The target is a minimal nucleotidyltransferase family protein from the TACK group of archaea, and the sequence used may be one domain of it. The binder is a small helical protein of 80 residues. No lab work stands behind what follows: the structures are computed, and each effect was called from how a structure prediction model scored the interface.

Target sequence: MGDPLSYLRNYRAVAELVKEVARRYDPEARVYVFGSAVRGDYTATSDIDILVVTNAVERKYDIMTEVYRRTEAPVEVHVATPQQFQRWYRRFIPPNELAEV

Starting design: MKPIDEMTVREKREVLQREYRRARALNRPVPPHVVAFVGRQNPAAREFLASIDDPEDRKDAARFFVLLQIMRLAREEAAQ

Here is the predicted structure of the unmutated complex.
Amino acid sequence: MGDPLSYLRNYRAVAELVKEVARRYDPEARVYVFGSAVRGDYTATSDIDILVVTNAVERKYDIMTEVYRRTEAPVEVHVATPQQFQRWYRRFIPPNELAEV
Amino acid sequence: MKPIDEMTVREKREVLQREYRRARALNRPVPPHVVAFVGRQNPAAREFLASIDDPEDRKDAARFFVLLQIMRLAREEAAQ
């Protein structure tokens, strides 16, 4: 089950797991994937960069710990408020490298 | 140690990747000289970082911009 390229080809499934976890802490959490997984130019050593957008940022480490416990996928979880998402991630990530799950 | 600006594209990506991973694993700031390099490559990011008052947010933002620079360098490296 631990083939990195398999997880990268199926990055949306990994992101759905992250959304499931995040929504236990905030039912309104939104989840995005960005970077090489979205572009499709990943390698076997690439991470799947997943952004959780939530007002429950104080639960960041709870979300991260539970995700890392539940999957072997090479995922890196980022957590931001909606304001940080708009000012920060949306501003600096090219639109073609960012996808909502 | 050679200044980052003088490194090849691959060397730059490898240095930034190493420092990013270490900073994330230890939950510590990326070294100032790495942030400075990223700021020279992305002046908008440098200006944005300067606008952040909260130290934890500034640490996280700097690390994020290093990650973005790693991604840019990886694309540049693949194009060689």

In the starting model, the binder's helix 4 did most of the work. Its F64 lay against the target's F34, W88, Y89 and I93, while F65 and L68 covered the target's F92, helped by A44 and F48 from helix 3. L67 and M71 rested on the target's F34. Charged and polar groups framed this greasy core: D57 hydrogen-bonded to the target's Q84, D60 formed a salt bridge (a pairing of opposite charges) with the target's K60, and R75 formed one with the target's E97. On helix 1, Y20 and R24 both held the target's E76.

Each mutant below carried a pair of substitutions and was compared with the best design so far.

## Mutant 1: L67→F and R75→K

This mutant combined L67→F with R75→K, both on helix 4, and was predicted to bind worse than the starting design, which stayed the best so far. The binder's L67 had rested on the target's F34; F67 kept that contact and also reached D49 and H78. K75 held the same neighbors as R75, including the salt bridge with the target's E97 and an uneasy closeness to its R39. Elsewhere, D57 lost its hydrogen bond to the target's Q84. One possible reason is that a bulky, nonpolar ring gained little beside the charged D49.

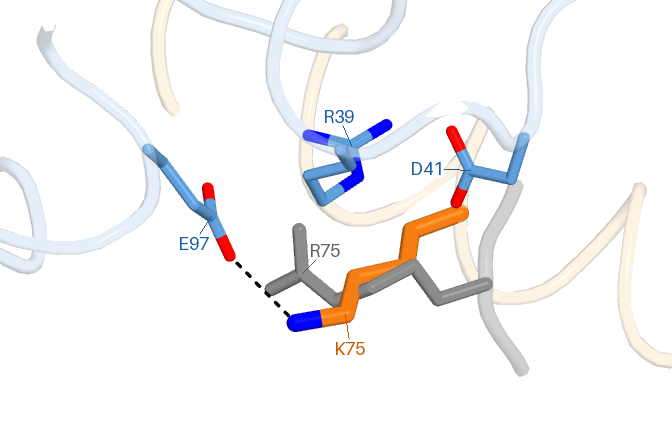
R75→K on the binder, with the old side chain in gray, the new one in orange and the target's R39, D41 and E97 in blue. Only one of the repeated predictions is pictured each time, with dashes for its possible hydrogen bonds; the discussion ignores those that don't recur across predictions.

## Mutant 2: R24→H and L67→H

With R24→H on helix 1 and L67→H on helix 4, the mutant was predicted to bind far worse, so it was set aside. R24 had paired with the target's E76 and hydrogen-bonded to Y68 and to the backbone of V77. H24 made only glancing contact with that area. H67, by contrast, still lay against the target's F34 and added a hydrogen bond to D49. The likelier weak point was position 24, where the shorter histidine gave up a full positive charge next to an acid, though the pair was never separated.

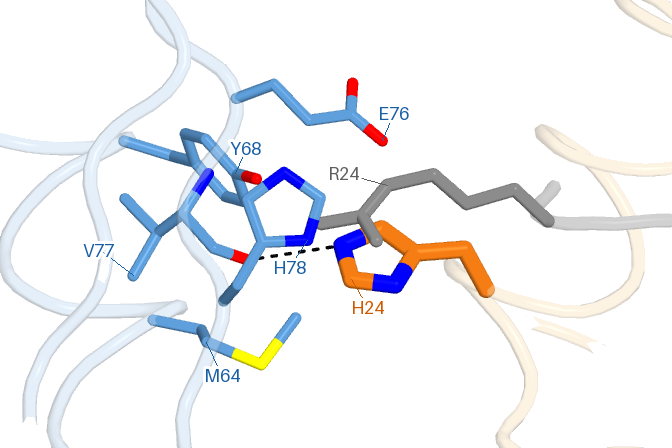
R24→H on the binder, near the target's M64, Y68, E76, V77 and H78.

## Mutant 3: Y20→D and R75→G

Here Y20→D on helix 1 joined R75→G near the end of helix 4. The prediction was again far worse binding, and the starting design remained the reference. Y20 had lain against the target's E76 and hydrogen-bonded to it; D20 kept no steady contact with the target. G75, with no side chain, lost the salt bridge to the target's E97 and only grazed R39 and D41. Both changes removed anchors, and an aspartate near the acidic E76 would be expected to meet repulsion.

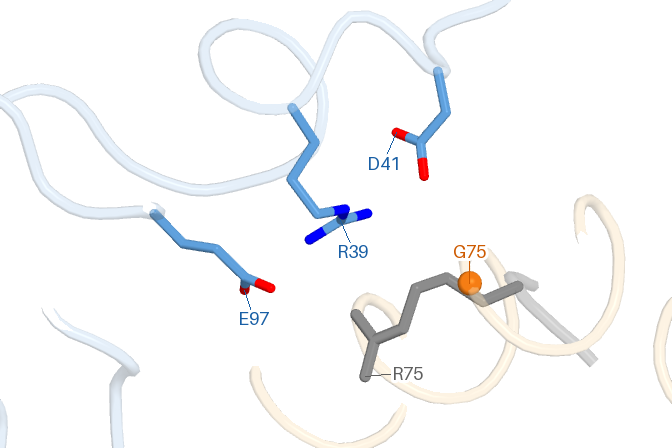
R75→G on the binder, near the target's R39, D41 and E97.

## Mutant 4: M71→E and R75→W

M71→E and R75→W, one helical turn apart on helix 4, gave a mutant predicted to bind worse, and it was not kept. M71 had rested on the target's F34 and G35. E71 traded that for a salt bridge with the target's R39, but it also sat close to D49, another negative charge. W75 found no steady partner, so the arginine's link to the target's E97 was gone. The new charge pairing at 71 probably did not make up for what was lost across the two positions.

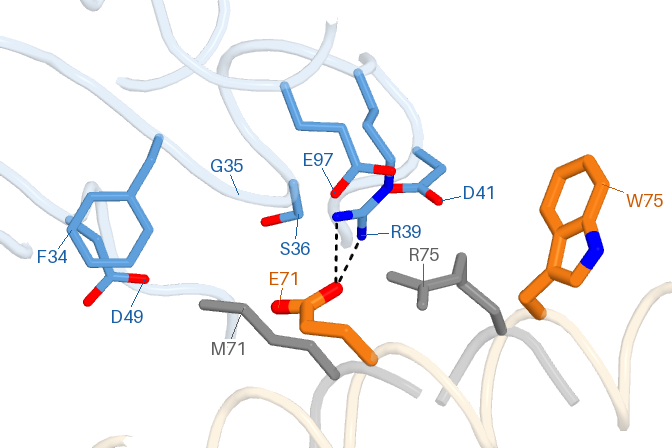
M71→E and R75→W on the binder, near the target's F34, G35, S36, R39, D41, D49 and E97.

## Mutant 5: N42→D and D57→E

This mutant paired N42→D, in a loop, with D57→E on helix 4. It was predicted to bind better than the starting design and became the best design so far, so both substitutions were carried forward. N42 had only brushed the target's F92, and D42 made no steady contact. At 57, the hydrogen bond to the target's Q84 gave way to a salt bridge with R87 and contact with W88. Glutamate keeps aspartate's charge on a longer side chain, which may be what let it reach R87.

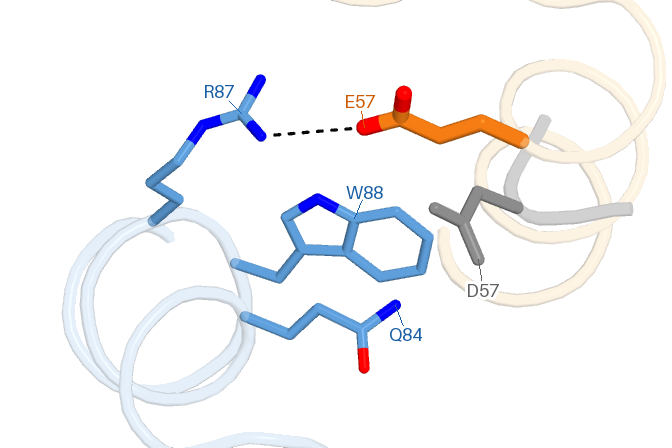
D57→E on the binder, near the target's Q84, R87 and W88.

## Mutant 6: F48→L and L67→R

F48→L on helix 3 was combined with L67→R on helix 4. Predicted binding was better once more, so this mutant became the new best design so far and both substitutions stayed. L48 kept the contacts F48 had made with the target's W88 and F92, despite being smaller. The larger shift came at 67, where a leucine resting on the target's F34 became an arginine forming salt bridges with D47 and D49. Placing a positive charge beside those acids plausibly helped, although F48→L was not tested apart from it.

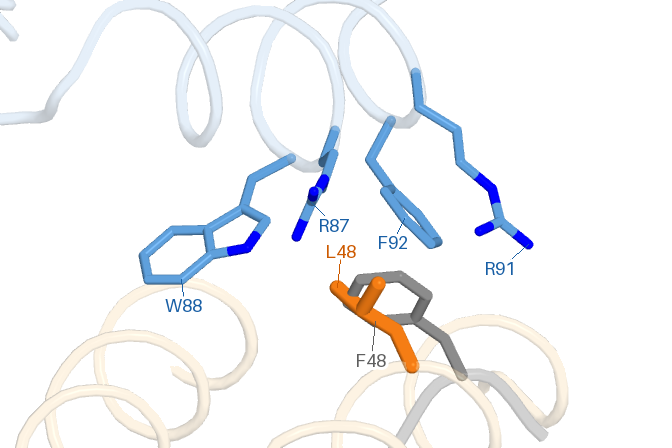
F48→L on the binder, near the target's R87, W88, R91 and F92.

## Mutant 7: A36→E and M71→R

Next came A36→E on helix 2 and M71→R on helix 4, a mutant predicted to bind far worse than the best design so far, which was retained. Position 36 had no steady contact with the target before or after. R71 still touched the target's G35 and formed a salt bridge with E97, but it gave up F34 and came close to the positively charged R39. R75 also lost its salt bridge with the target's D41. Crowding another positive charge near R39 is a reasonable suspect.

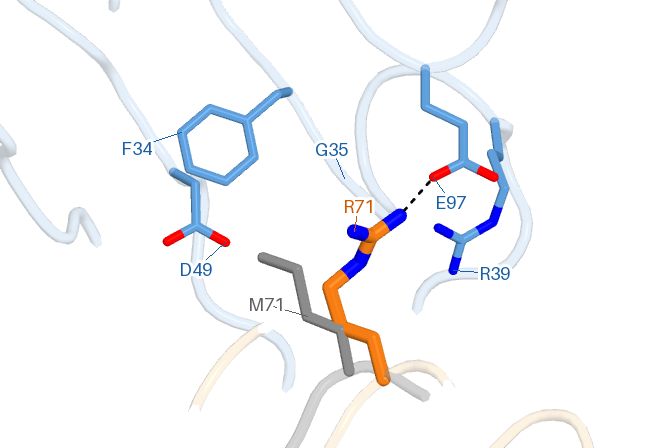
M71→R on the binder, near the target's F34, G35, R39, D49 and E97.

## Mutant 8: D42→E and A61→R

D42→E in the loop and A61→R on helix 4 made a mutant whose predicted binding was far worse, and neither substitution was kept. E42 settled against the target's F92, which D42 had only brushed. R61 remained against the target's W88, as A61 had been, but its neighbors E57 and D60 both lost their contact with that tryptophan. A long arginine in place of a tiny alanine may have pushed them away.

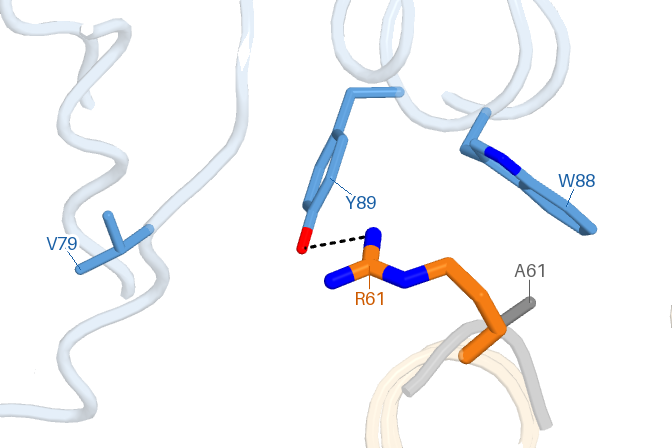
A61→R on the binder, near the target's V79, W88 and Y89.

## Mutant 9: N27→P and F64→L

The substitutions N27→P, in a loop, and F64→L, on helix 4, were predicted to make binding worse, leaving the best design so far unchanged. N27 had hydrogen-bonded to the target's Y61; P27 could only rest against it. F64 had covered the target's W88, Y89 and I93, and L64 let go of I93. Leucine is smaller than phenylalanine and has no aromatic ring, so it probably filled this greasy patch less well, but the lost hydrogen bond could also have contributed.

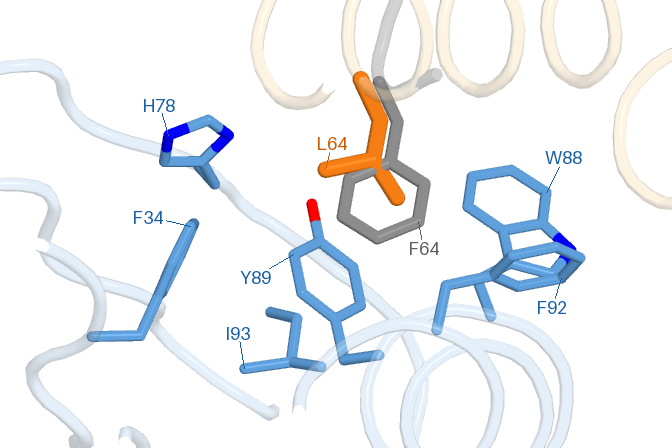
F64→L on the binder, near the target's F34, H78, W88, Y89, F92 and I93.

## Mutant 10: R24→K and R75→H

For R24→K on helix 1 with R75→H on helix 4, predicted binding was about the same, and the best design so far was kept. K24 preserved the salt bridge with the target's E76 and the hydrogen bond to the backbone of V77, while leaning on M64. H75 lost the salt bridges that R75 had made with the target's D41 and E97, keeping a hydrogen bond to D41. Lysine carries the same charge as arginine, which fits the small effect at 24.

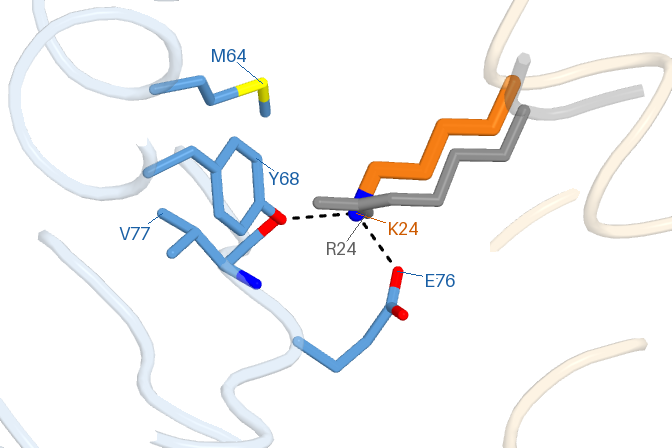
R24→K on the binder, near the target's M64, Y68, E76 and V77.

## Mutant 11: R24→K and A61→V

R24→K returned, this time with A61→V on helix 4, and the mutant was predicted to bind far worse. It was dropped. K24 made the same contacts as in the previous mutant. V61 still lay against the target's W88, yet D60 lost its contact with that tryptophan and L68 its contact with I93. Since R24→K had been nearly neutral in other company, suspicion falls on A61→V: even a modest gain in size may be too much at this spot.

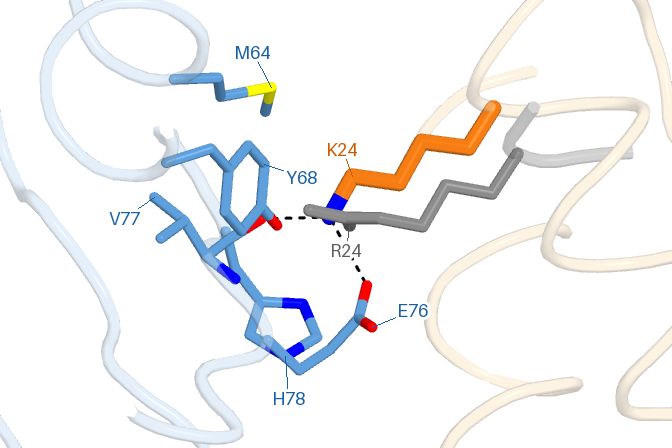
R24→K on the binder, near the target's M64, Y68, E76, V77 and H78.

## Mutant 12: R24→I and R67→H

R24→I on helix 1 and R67→H on helix 4 left predicted binding about the same, so the best design so far stood. That was surprising on paper. I24 merely grazed the target's E76, giving up the salt bridge, and H67 exchanged its salt bridges with the target's D47 and D49 for contact with F34. N27 also lost its hydrogen bond to the target's Y61. The contacts do not explain why such losses cost so little.

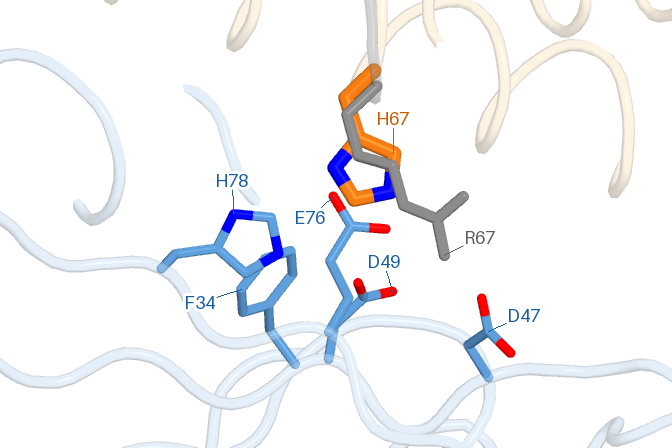
R67→H on the binder, near the target's F34, D47, D49, E76 and H78.

## Mutant 13: E57→K and R75→W

This mutant, with E57→K and R75→W on helix 4, was predicted to bind far worse and was rejected. E57 had hydrogen-bonded to the target's Q84 and lain against W88; R75 had formed salt bridges with D41 and E97. The model could not place either replacement reliably, so no new contacts can be read. Still, K57 reversed the charge in a region containing the target's positive R87, which would be expected to hurt.

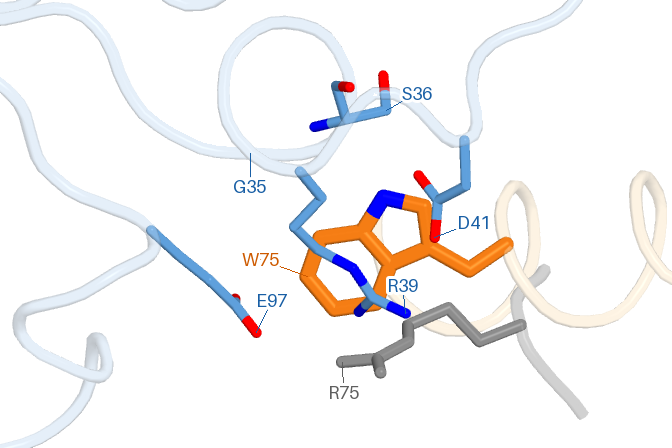
R75→W on the binder, near the target's G35, S36, R39, D41 and E97.

## Mutant 14: I52→D and D60→W

I52→D in a loop and D60→W on helix 4 were also predicted to bind far worse together, and the best design so far was untouched. I52 had grazed the target's W88; D52 had no steady contact. W60 spread over the target's Q84, W88 and Y89, but the salt bridge between D60 and the target's K60 disappeared. On helix 1, Y20 lost its hydrogen bond to the target's E76. The added aromatic surface apparently did not repay the lost charge pairing.

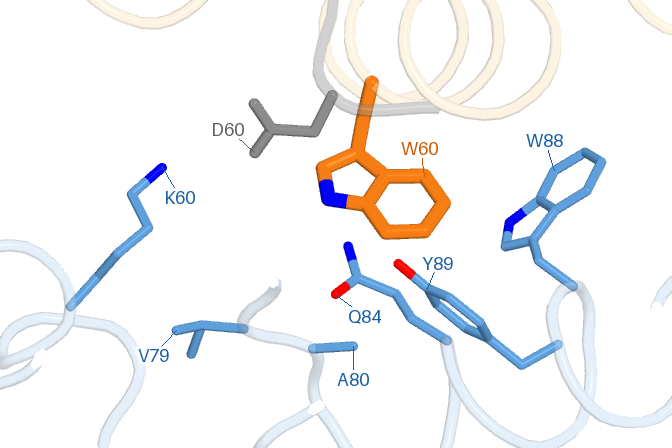
D60→W on the binder, near the target's K60, V79, A80, Q84, W88 and Y89.

## Mutant 15: D60→W and M71→S

D60→W came back with M71→S, also on helix 4, and the prediction was worse binding, so neither was adopted. This time W60 lay against the target's K60, Y61 and M64 and hydrogen-bonded to Y61, but again without D60's salt bridge. S71 swapped M71's contact with the target's F34 and G35 for a hydrogen bond to R39. Serine is small and polar, a poor stand-in for methionine on a greasy surface, though either substitution could be to blame.

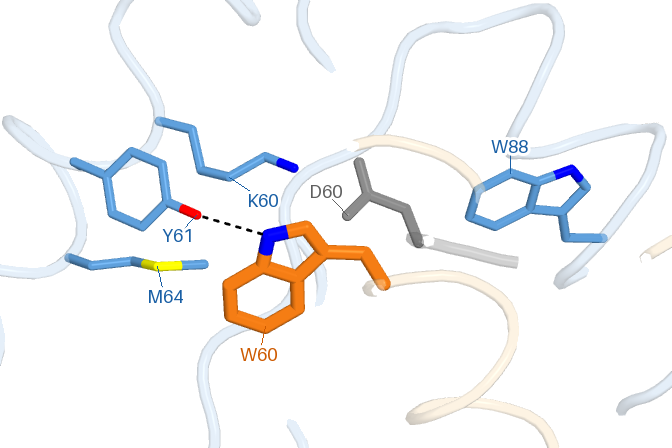
D60→W on the binder, near the target's K60, Y61, M64 and W88.

## Mutant 16: R21→Q and L68→I

With R21→Q on helix 1 and L68→I on helix 4, the mutant was predicted to bind about as well as the best design so far, which was kept. R21 had formed a salt bridge with the target's D47; Q21 hydrogen-bonded to E76 instead. I68 stayed against the target's I93, just as L68 had. Leucine and isoleucine are similar in size and greasiness, which fits the small effect.

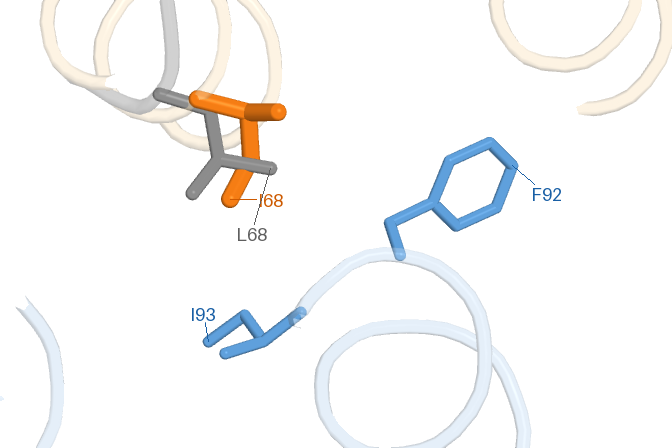
L68→I on the binder, near the target's F92 and I93.

## Mutant 17: R24→E and D42→E

R24→E on helix 1 and D42→E in the loop produced no real change in predicted binding, and the best design so far remained. E24 sat near the target's E76, a clash of like charges, but it formed a salt bridge with the target's K60, and its backbone hydrogen-bonded to Y61. E42 rested against the target's F92. The new pairing with K60 may have offset the lost one with E76.

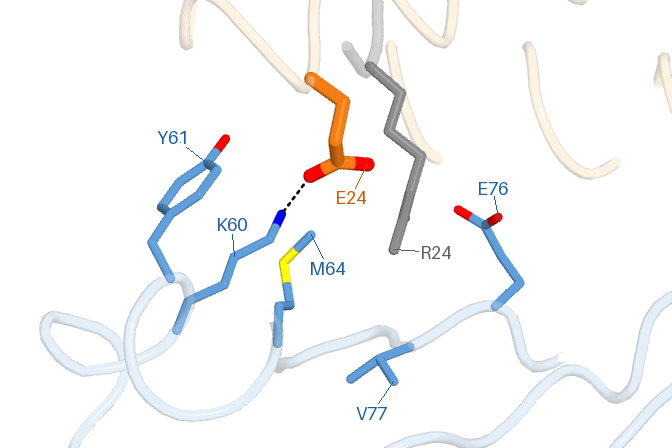
R24→E on the binder, near the target's K60, Y61, M64, E76 and V77.

## Mutant 18: L48→M and R67→S

L48→M on helix 3 and R67→S on helix 4 were predicted to bind far worse, and both were discarded. M48 left the target's W88 and F92 and lay against R91 instead. S67 only skimmed the target's H78, abandoning the salt bridges with D47 and D49. Serine is too short and uncharged to replace arginine there, but the displaced M48 may have mattered as much.

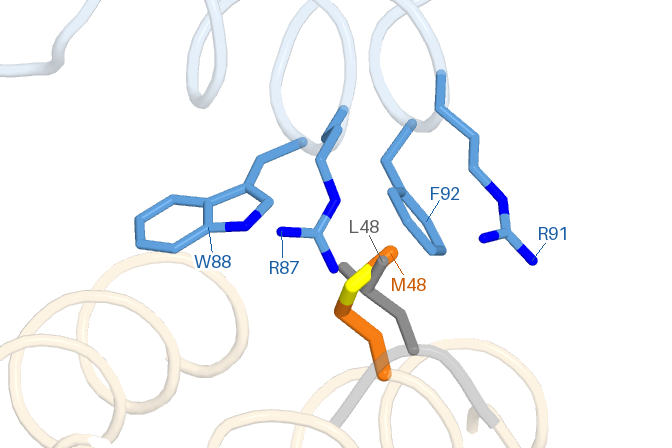
L48→M on the binder, near the target's R87, W88, R91 and F92.

## Mutant 19: D60→K and R72→P

D60→K and R72→P, both on helix 4, gave a mutant predicted to bind worse, so the best design so far held. The binder's K60 kept contact with the target's W88 and hydrogen-bonded to the backbone of V79, but could no longer pair with the target's own K60. R72 had only skimmed F92, and P72 made no steady contact. Either the lost charge pairing or the proline, a residue that tends to disrupt helices, could account for the drop.

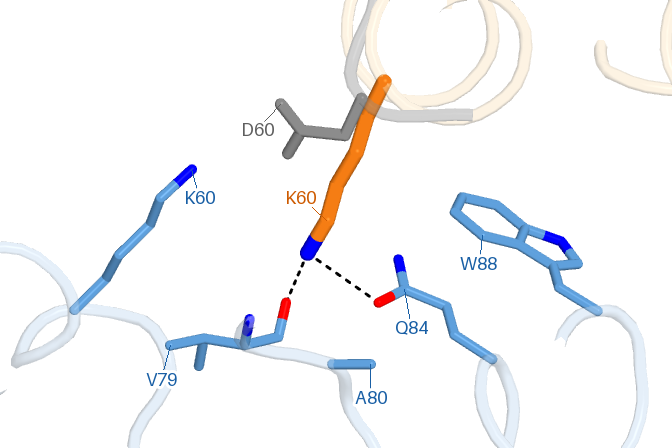
D60→K on the binder, near the target's K60, V79, A80, Q84 and W88.

## The final design

The overall best was mutant 6, which carried N42→D, D57→E, F48→L and L67→R. It was predicted to bind far better than the starting design, with a confidently modelled interface.

Final design: MKPIDEMTVREKREVLQREYRRARALNRPVPPHVVAFVGRQDPAARELLASIDDPEERKDAARFFVRLQIMRLAREEAAQ

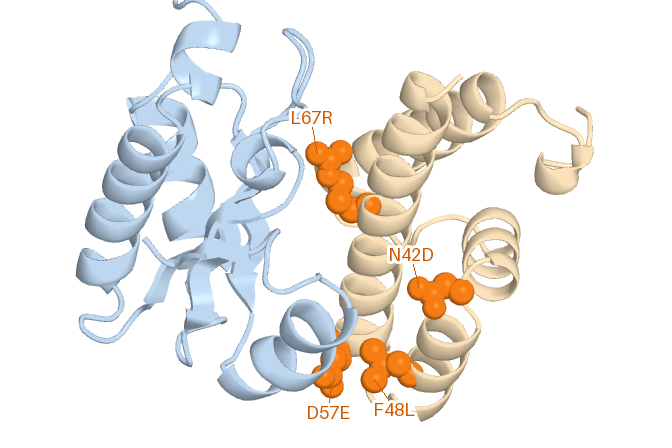
The whole final complex, with the target in pale blue, the binder in pale orange and the side chains that differ from the start shown as orange spheres.

## What this target wants from a binder

The predictions favor a greasy core on helix 4, ringed by well-matched charges. F64 should stay large and aromatic against the target's W88, Y89 and I93. Position 61 should stay as small as alanine, since both larger replacements appeared in far weaker predicted mutants. M71 suits the target's F34 and G35; acidic, basic and small polar replacements all came in mutants predicted to be worse. Leucine works at 48, and position 68 seems to accept leucine or isoleucine.

Around that core, the predictions favor acids at 57 and 60, facing the target's R87 and K60, and a basic residue at 67, facing D47 and D49. Histidine at 67 was tolerated once, so arginine there is a preference rather than a rule. Arginine at 75 suits the target's D41 and E97; glycine and tryptophan there appeared only in weaker predicted mutants, while histidine passed in one pairing.

On helix 1, Y20 is worth keeping beside the target's E76. Position 24 is more forgiving: lysine, isoleucine and glutamate each appeared in a mutant predicted to be about as good.

What to avoid is a charge facing its own kind, bulk at 61, or the loss of a charge pairing for the sake of a large ring at 60. Because every mutant carried paired substitutions, these lessons about single positions remain inferences, and whether any of these designs really binds is unknown.